Designing a minibinder against a DUF5082 domain-containing protein

Our target is a DUF5082 domain-containing protein from Pseudobutyrivibrio, possibly one domain of it: MSEKSDLFARIGQCEQEIARIRADIESMKAYKSEVIADIDKCTIKMDYSNGYDMTVDNTWRKQLCNQAIDLQVVVNQELQNSIDDYEGLVNDFVACINNALRMIGELEAEITRCRARIAQIEEEERRAAEDRRKHPERYRC

We start from this 78-residue, three-helix binder: EEEEEEIKKVLRFYIEAFEIAQKLKAKRKAIIAAFSDSDSSKYFSSFLARLRKRANSRPDIEFVFFRPEIEKFLKEME

The two are predicted to dock like this:
Amino acid sequence: MSEKSDLFARIGQCEQEIARIRADIESMKAYKSEVIADIDKCTIKMDYSNGYDMTVDNTWRKQLCNQAIDLQVVVNQELQNSIDDYEGLVNDFVACINNALRMIGELEAEITRCRARIAQIEEEERRAAEDRRKHPERYRC
Amino acid sequence: EEEEEEIKKVLRFYIEAFEIAQKLKAKRKAIIAAFSDSDSSKYFSSFLARLRKRANSRPDIEFVFFRPEIEKFLKEME
Repeated sequence: MSEKSDLFARIGQCEQEIARIRADIESMKAYKSEVIADIDKCTIKMDYSNGYDMTVDNTWRKQLCNQAIDLQVVVNQELQNSIDDYEGLVNDFVACINNALRMIGELEAEITRCRARIAQIEEEERRAAEDRRKHPERYRC
Repeated sequence: EEEEEEIKKVLRFYIEAFEIAQKLKAKRKAIIAAFSDSDSSKYFSSFLARLRKRANSRPDIEFVFFRPEIEKFLKEME
């Protein structure tokens, strides 16, 4: 009874923890998808703008062209640095999700062990009850 | 004329890219907050530490410096 009660409580604890981890995984997947979509949008805009050679034709205002060239160099570097940082965030999500899935596997194995022990105890209780019915002389006091 | 119109598009796309980058910065902060208050944050501790380090290691320089200058150039080309 006391050991079986502890085993059921342990199963409940593991099940609650699995539920919390699964909710976190779904939240991380949702955030990861949003980040990927925004990285893709940002990359398209940056690649278009970084690919334009502002020196191709000298028919527009020379001073404005020189200012735009200077600005493009700095903007390009800063945008690329930002994109690289957010790609790192995506990789962090992947690593964290994989670690969380491994932890769920460990908790599921613990539940399996607890259920096997409960089944063993219940079989022992069944055998003891059978023995008491067949051999009442052993239990007289 | 054609180059001027193309340069306006190039500059507008930089502003749009910075706006997305700013949205991503805010999203990272929201992610840190969302997972920092959870009891489960204990097994995500290395994940949260990396997020906080990245968030703190870069100033918000690209939005503060570049958006106003780009917008000024766009107005000058109007």

The site stretches along the target's helices. The binder's long first helix runs from the target's W60 and Y52, past K45 and L79, to Y86 and Y31. Its second helix faces the target's M28, D92, F93 and C96, and its third lies against L64, L71 and V75.

All the structures and binding effects we discuss come from a prediction model, and none from laboratory measurement. Each step makes one or two swaps in the binder and is compared with the incumbent, the best design so far.

Step 1. We begin with K27->N and R28->W, and predicted affinity falls. The binder's K27 forms salt bridges with the target's E34 and D38, and R28 forms one with D85. Asparagine only grazes E34, while tryptophan lies against Y86 and L89. The new nonpolar contact probably cannot repay the lost charge pairing on this acidic surface.

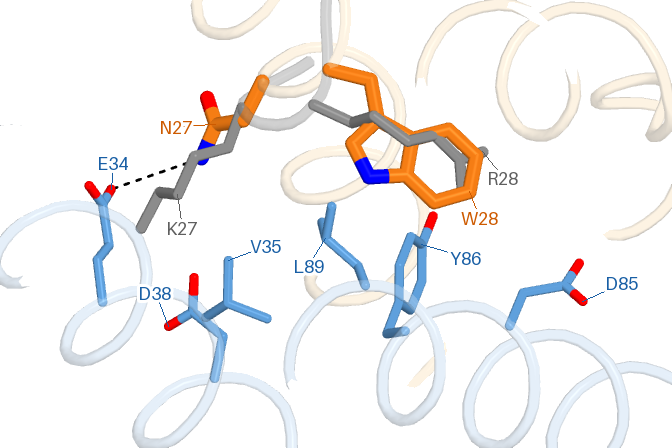
K27->N and R28->W near the target's E34, D38, D85, Y86 and L89, with old side chains gray, new ones orange and target residues blue. The close-ups each come from a single predicted structure, whose polar contacts are dashed; the text counts only contacts that most of the models share.

Step 2. K9->Y with L11->I is predicted to be strongly deleterious. The binder's K9 hydrogen-bonds to the target's Y48 and rests against it, whereas L11 just brushes M54. The model cannot place the variant with confidence, so we have no new contacts to read and cannot say which swap is responsible.

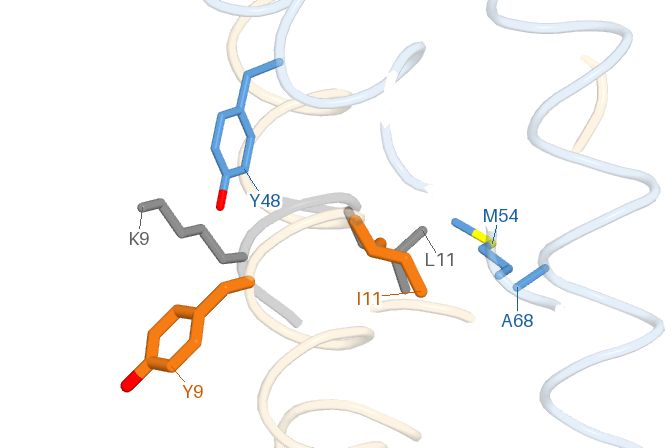
K9->Y and L11->I, laid onto the earlier design's pose, near the target's Y48, M54 and A68.

Step 3. F35->Y, at the end of the first helix, is expected to reduce affinity sharply. The phenylalanine nestles among the target's D24, S27, M28 and Y31, and with tyrosine no reliable binding arrangement emerges. Only a hydroxyl has been added, so perhaps this spot lacks the room or the partner for it.

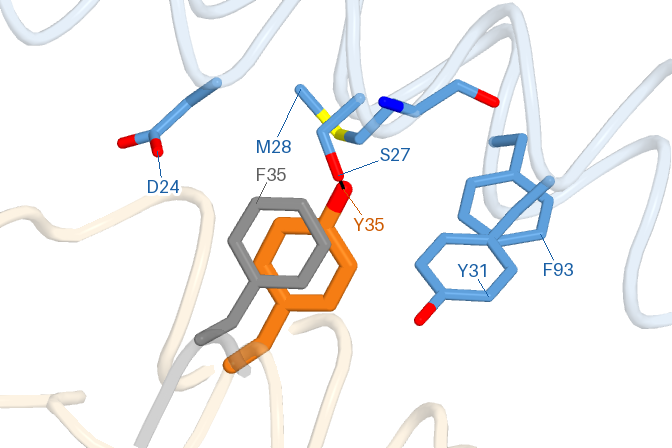
F35->Y beside the target's D24, S27, M28 and Y31.

Step 4. The pair A17->L and L24->M comes out behind in the prediction. Leucine 17 adds the target's K45 and V75 to alanine's contact with L79. Methionine 24 stays on Y86 but trades V35 and D38 for C42, S82 and I83. The binder shifts, and its E6 leaves the target's Y48 and Y52. The new side chains may be pushing the helix out of register.

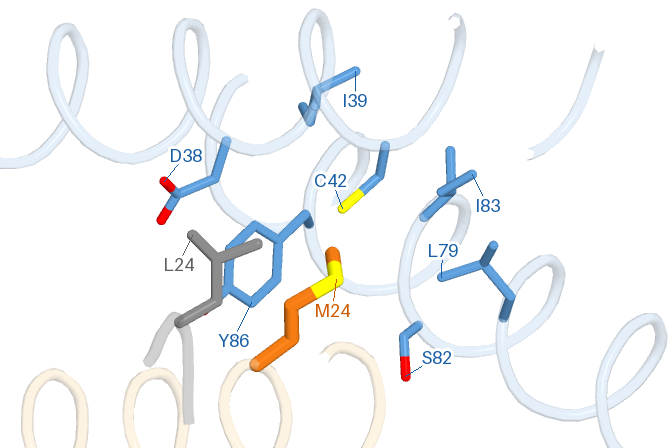
L24->M among the target's D38, C42, S82, I83 and Y86.

Step 5. In the second helix, F44->T is predicted to be harmful. The ring spans the target's D24, M28 and C96, but threonine reaches only C96. The binder's neighboring Y43 picks up contact with D24 and M28, apparently without compensating. A small side chain seems to leave this space underfilled.

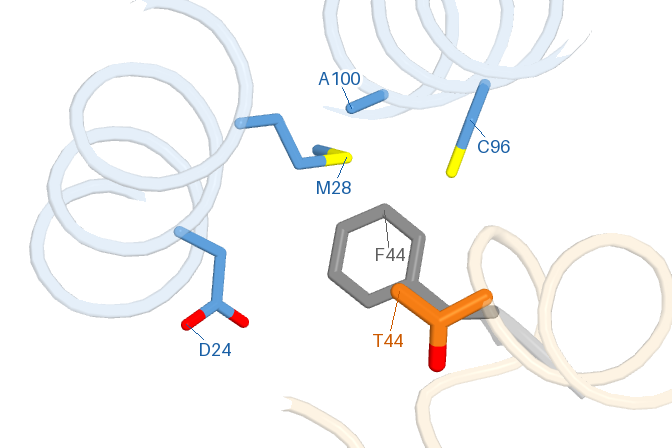
F44->T facing the target's D24, M28 and C96.

Step 6. Together, I7->V and F13->E are predicted to be neutral. Valine keeps isoleucine's contacts with the target's Y52 and W60 and adds M54. Glutamate, like the phenylalanine before it, touches Y48, and it replaces packing against K45 with a salt bridge. Gains and losses may balance, and the incumbent stays.

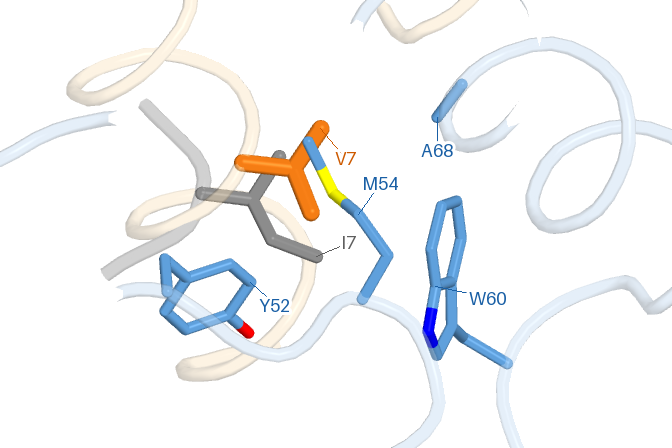
I7->V near the target's Y52, M54 and W60.

Step 7. With F18->L and K25->N, predicted affinity rises. Leucine covers the target's V75 and L79, as phenylalanine did. Asparagine keeps the backbone hydrogen bond that position 25 makes with the target's Y86 and adds further hydrogen bonding to it. Either a neater aliphatic fit or the polar contact could explain the gain. Both swaps enter the incumbent.

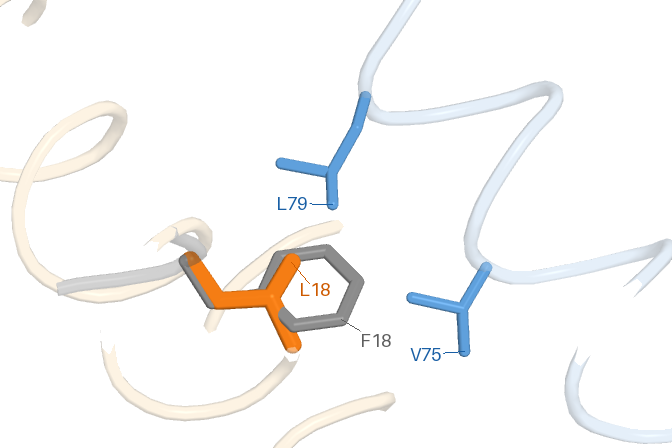
F18->L against the target's V75 and L79.

Step 8. A30->K leaves predicted affinity about where it was. Alanine has no stable contact with the target, and lysine merely grazes its Y31. This position probably lies too far toward the edge for the added charge to matter, and we keep alanine.

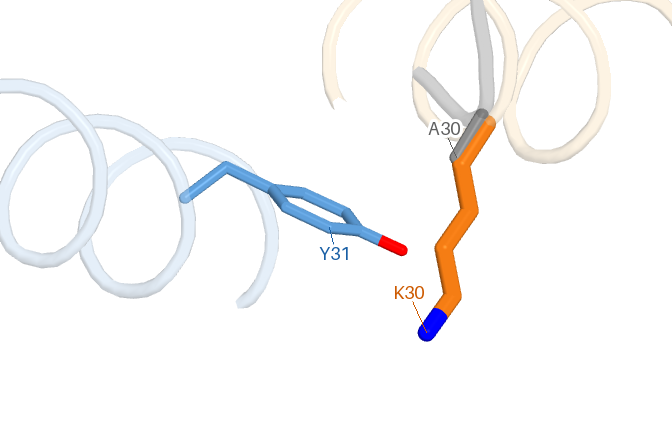
A30->K near the target's Y31.

Step 9. Combining F35->T with F66->W is expected to reduce affinity. Threonine loses the ring's hold on the target's D24, S27, M28 and Y31. In the third helix, tryptophan stays on the target's V74 and V75 while exchanging E78 for L71. The vacated space at 35 is the likelier cause, though the pair does not separate the effects.

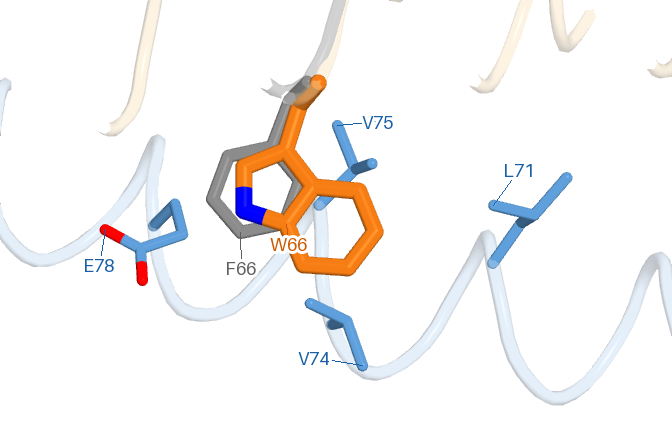
F66->W beside the target's L71, V74, V75 and E78.

Step 10. F44->Y is predicted to be beneficial. Tyrosine preserves the ring's packing against the target's D24, M28 and C96 and adds a hydrogen bond to D24. The binder's S38 also gains a hydrogen bond to that aspartate. The hydroxyl appears to find a partner here at no cost to the ring's fit. This design becomes the incumbent.

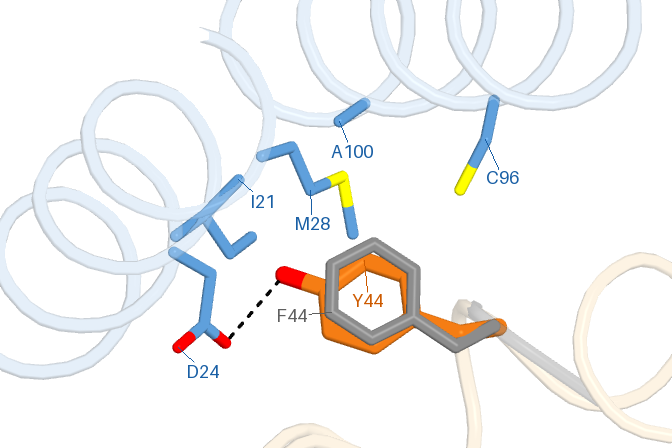
F44->Y among the target's I21, D24, M28 and C96.

Step 11. In the loop before the second helix, S40->N is predicted to be harmless, though no improvement. Serine skims the target's E17, R20, I21 and D24, and asparagine hydrogen-bonds to D24. Since the binder's S38 and Y44 already serve that aspartate, another donor may add little. Serine stays.

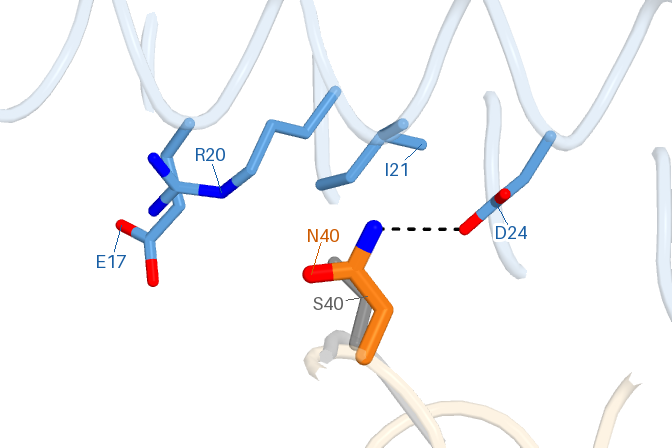
S40->N near the target's E17, R20, I21 and D24.

Step 12. R58->K, in the following loop, comes out level in the prediction. In the incumbent, this arginine makes no lasting contact with the target, and lysine only brushes its N81. Exchanging one flexible positive side chain for another seems to matter little here, so R58 remains.

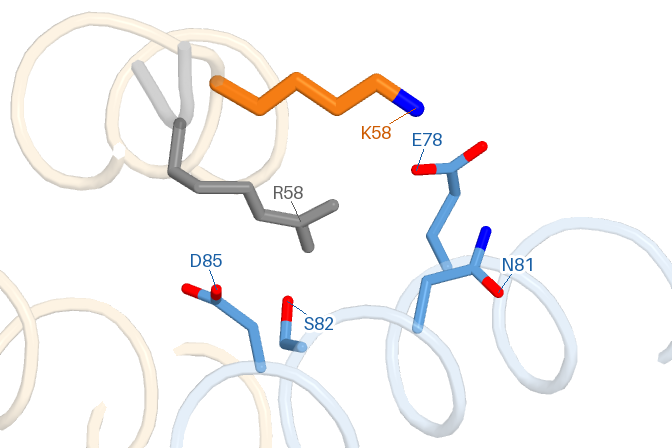
R58->K near the target's E78, N81, S82 and D85.

Step 13. Under I20->G and R54->Y, predicted affinity falls steeply. Isoleucine rests on the target's D38, K41 and C42, whereas glycine scarcely reaches C42 and is also a poor helix former. Arginine forms salt bridges with the target's D85 and D92, which tyrosine only grazes. Lost packing and lost charge pairing could both contribute.

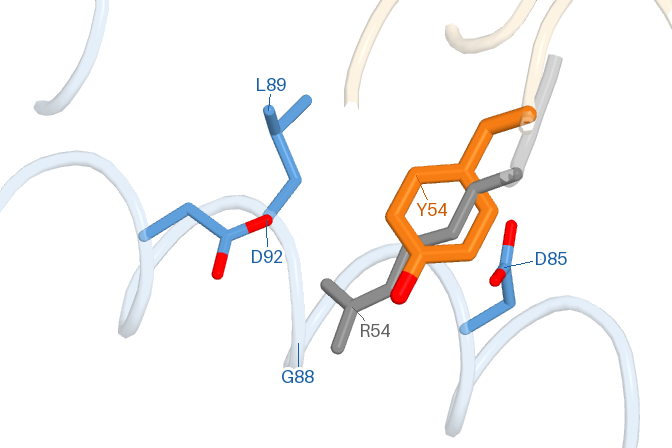
R54->Y beside the target's D85, G88, L89 and D92.

Step 14. A21->V with R58->H is predicted to be deleterious. Valine touches the target's S82, but alanine's backbone hydrogen bond to Y86 disappears. Histidine settles against the target's D85, where arginine had no firm contact. A branched side chain at 21 may disturb the close approach of the helices, although we cannot clear the histidine.

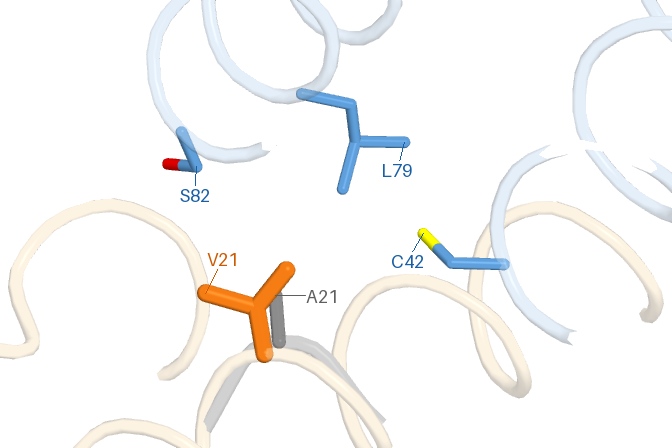
A21->V near the target's C42, L79 and S82.

Step 15. A17->V and Y44->F together come out far behind in the prediction. Valine adds the target's C42 and K45 to the contact with L79, while the binder's Y14 loses L79. Phenylalanine keeps its packing, but the target's D24 loses its hydrogen bonds from positions 44 and 38. Undoing step 10 presumably costs something, and the size of the drop suggests crowding at 17 as well.

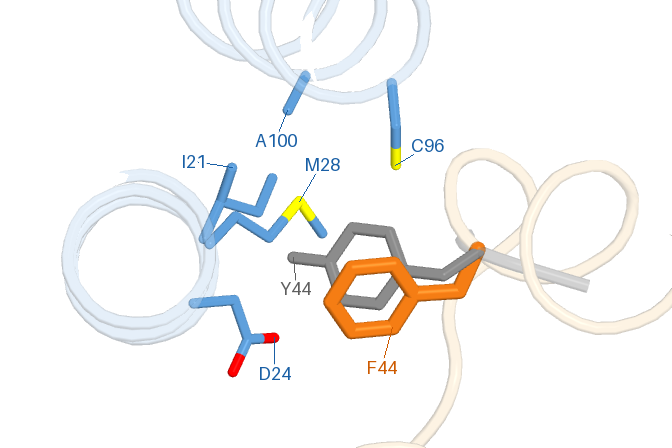
Y44->F facing the target's I21, D24, M28 and C96.

Step 16. For E4->R with E62->D, the predicted effect is neutral. The binder's E4 hardly reaches the target's R61, and arginine finds no steady partner. Aspartate 62 gives up glutamate's packing against the target's E78 but remains close to that like charge. Any repulsion probably persists, and neither swap is kept.

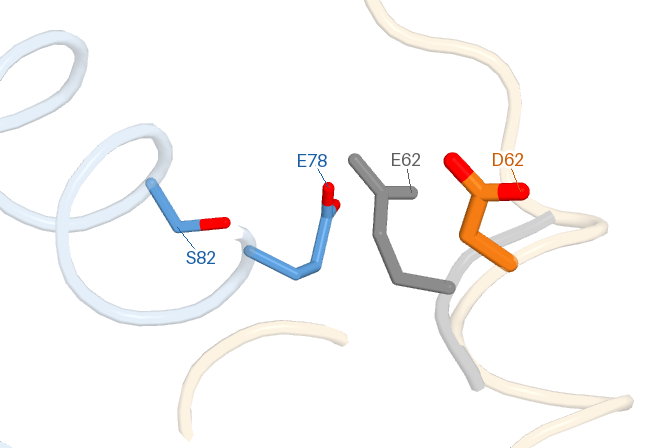
E62->D near the target's E78 and S82.

Step 17. I20->V plus K42->M is expected to reduce affinity. Valine touches the same target residues as isoleucine: D38, K41 and C42. Methionine loses lysine's faint contact with the target's E17. The contacts do little to explain this result, though a looser fit or the missing positive charge might contribute.

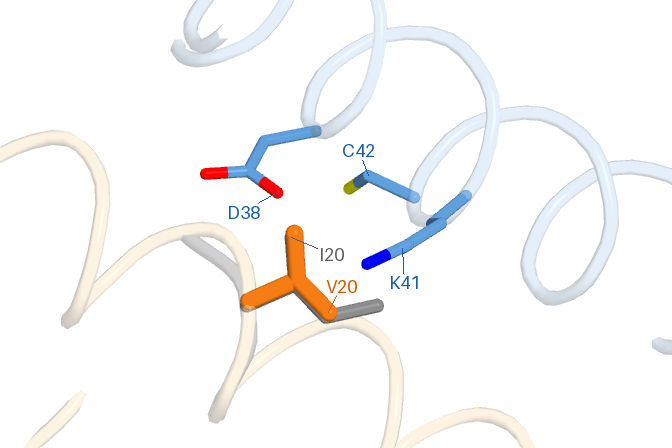
I20->V against the target's D38, K41 and C42.

Step 18. F35->I is predicted to be harmful. Isoleucine makes no stable contact where phenylalanine meets the target's D24, S27, M28 and Y31. Being hydrophobic is apparently insufficient. Taken with the tyrosine and threonine variants, this suggests a need for the reach and flat shape of an unsubstituted ring.

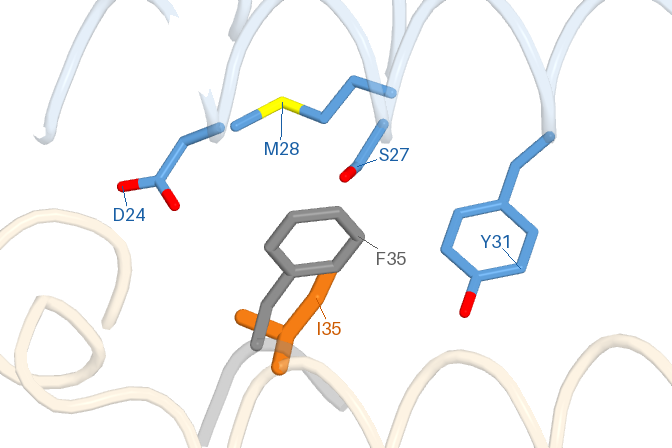
F35->I beside the target's D24, S27, M28 and Y31.

Step 19. With Y44->N and F73->L, predicted affinity drops. Asparagine touches only the target's C96, losing M28 and the hydrogen bond to D24, and the binder's F35 slips off D24 and S27. Leucine 73 keeps the target's L64, Q67 and A68 but trades W60 for L71. The resemblance to step 5 points toward the missing ring at 44, without isolating it.

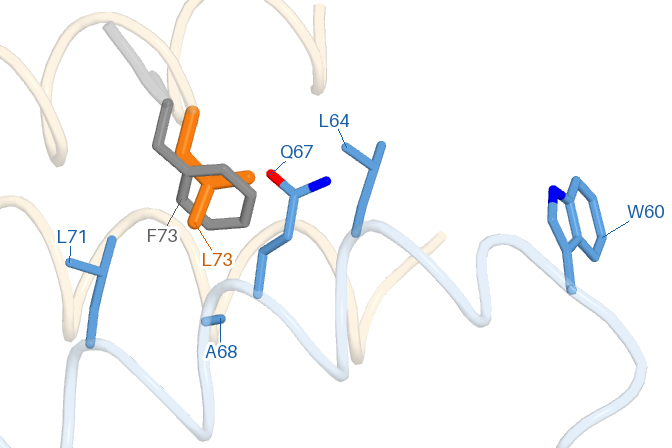
F73->L among the target's W60, L64, Q67, A68 and L71.

The best design overall is the incumbent from step 10, carrying F18->L, K25->N and F44->Y. It comes out far ahead of the starting design in the prediction, and its interface is modelled with confidence.

Here is its sequence: EEEEEEIKKVLRFYIEALEIAQKLNAKRKAIIAAFSDSDSSKYYSSFLARLRKRANSRPDIEFVFFRPEIEKFLKEME

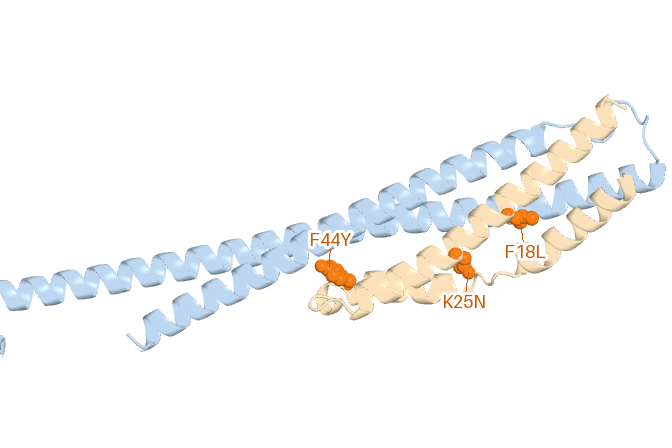
The final complex, with the target pale blue, the binder pale orange and the side chains that differ from the start as orange spheres.

So what does this target want from a binder? The clearest evidence concerns the patch around its D24 and M28, where the predictions favor two aromatic residues. Binder position 35 does best as phenylalanine, ahead of both tyrosine and isoleucine. Position 44 does best as tyrosine, whose ring meets the target's M28 and C96 while its hydroxyl reaches D24. Small side chains are best avoided at both.

Along the first helix, paired swaps make the lessons less certain. The predictions favor leucine at 18 against the target's L79 together with asparagine at 25 beside its Y86. They also favor keeping I20 and L24 for packing, small alanines at 17 and 21, and K9 with L11. The binder's K27, R28 and R54 supply positive charges for the target's E34, D38, D85 and D92, and the variants that remove them fare worse. The binder's Y14 and F47 also sit in the modelled interface but are untested, while positions 30, 40 and 58 tolerate the single swaps tried.

Overall, the predictions favor preserving the rings and salt bridges, avoiding extra bulk where the helices lie close, and adding a polar group where it finds a partner without sacrificing packing.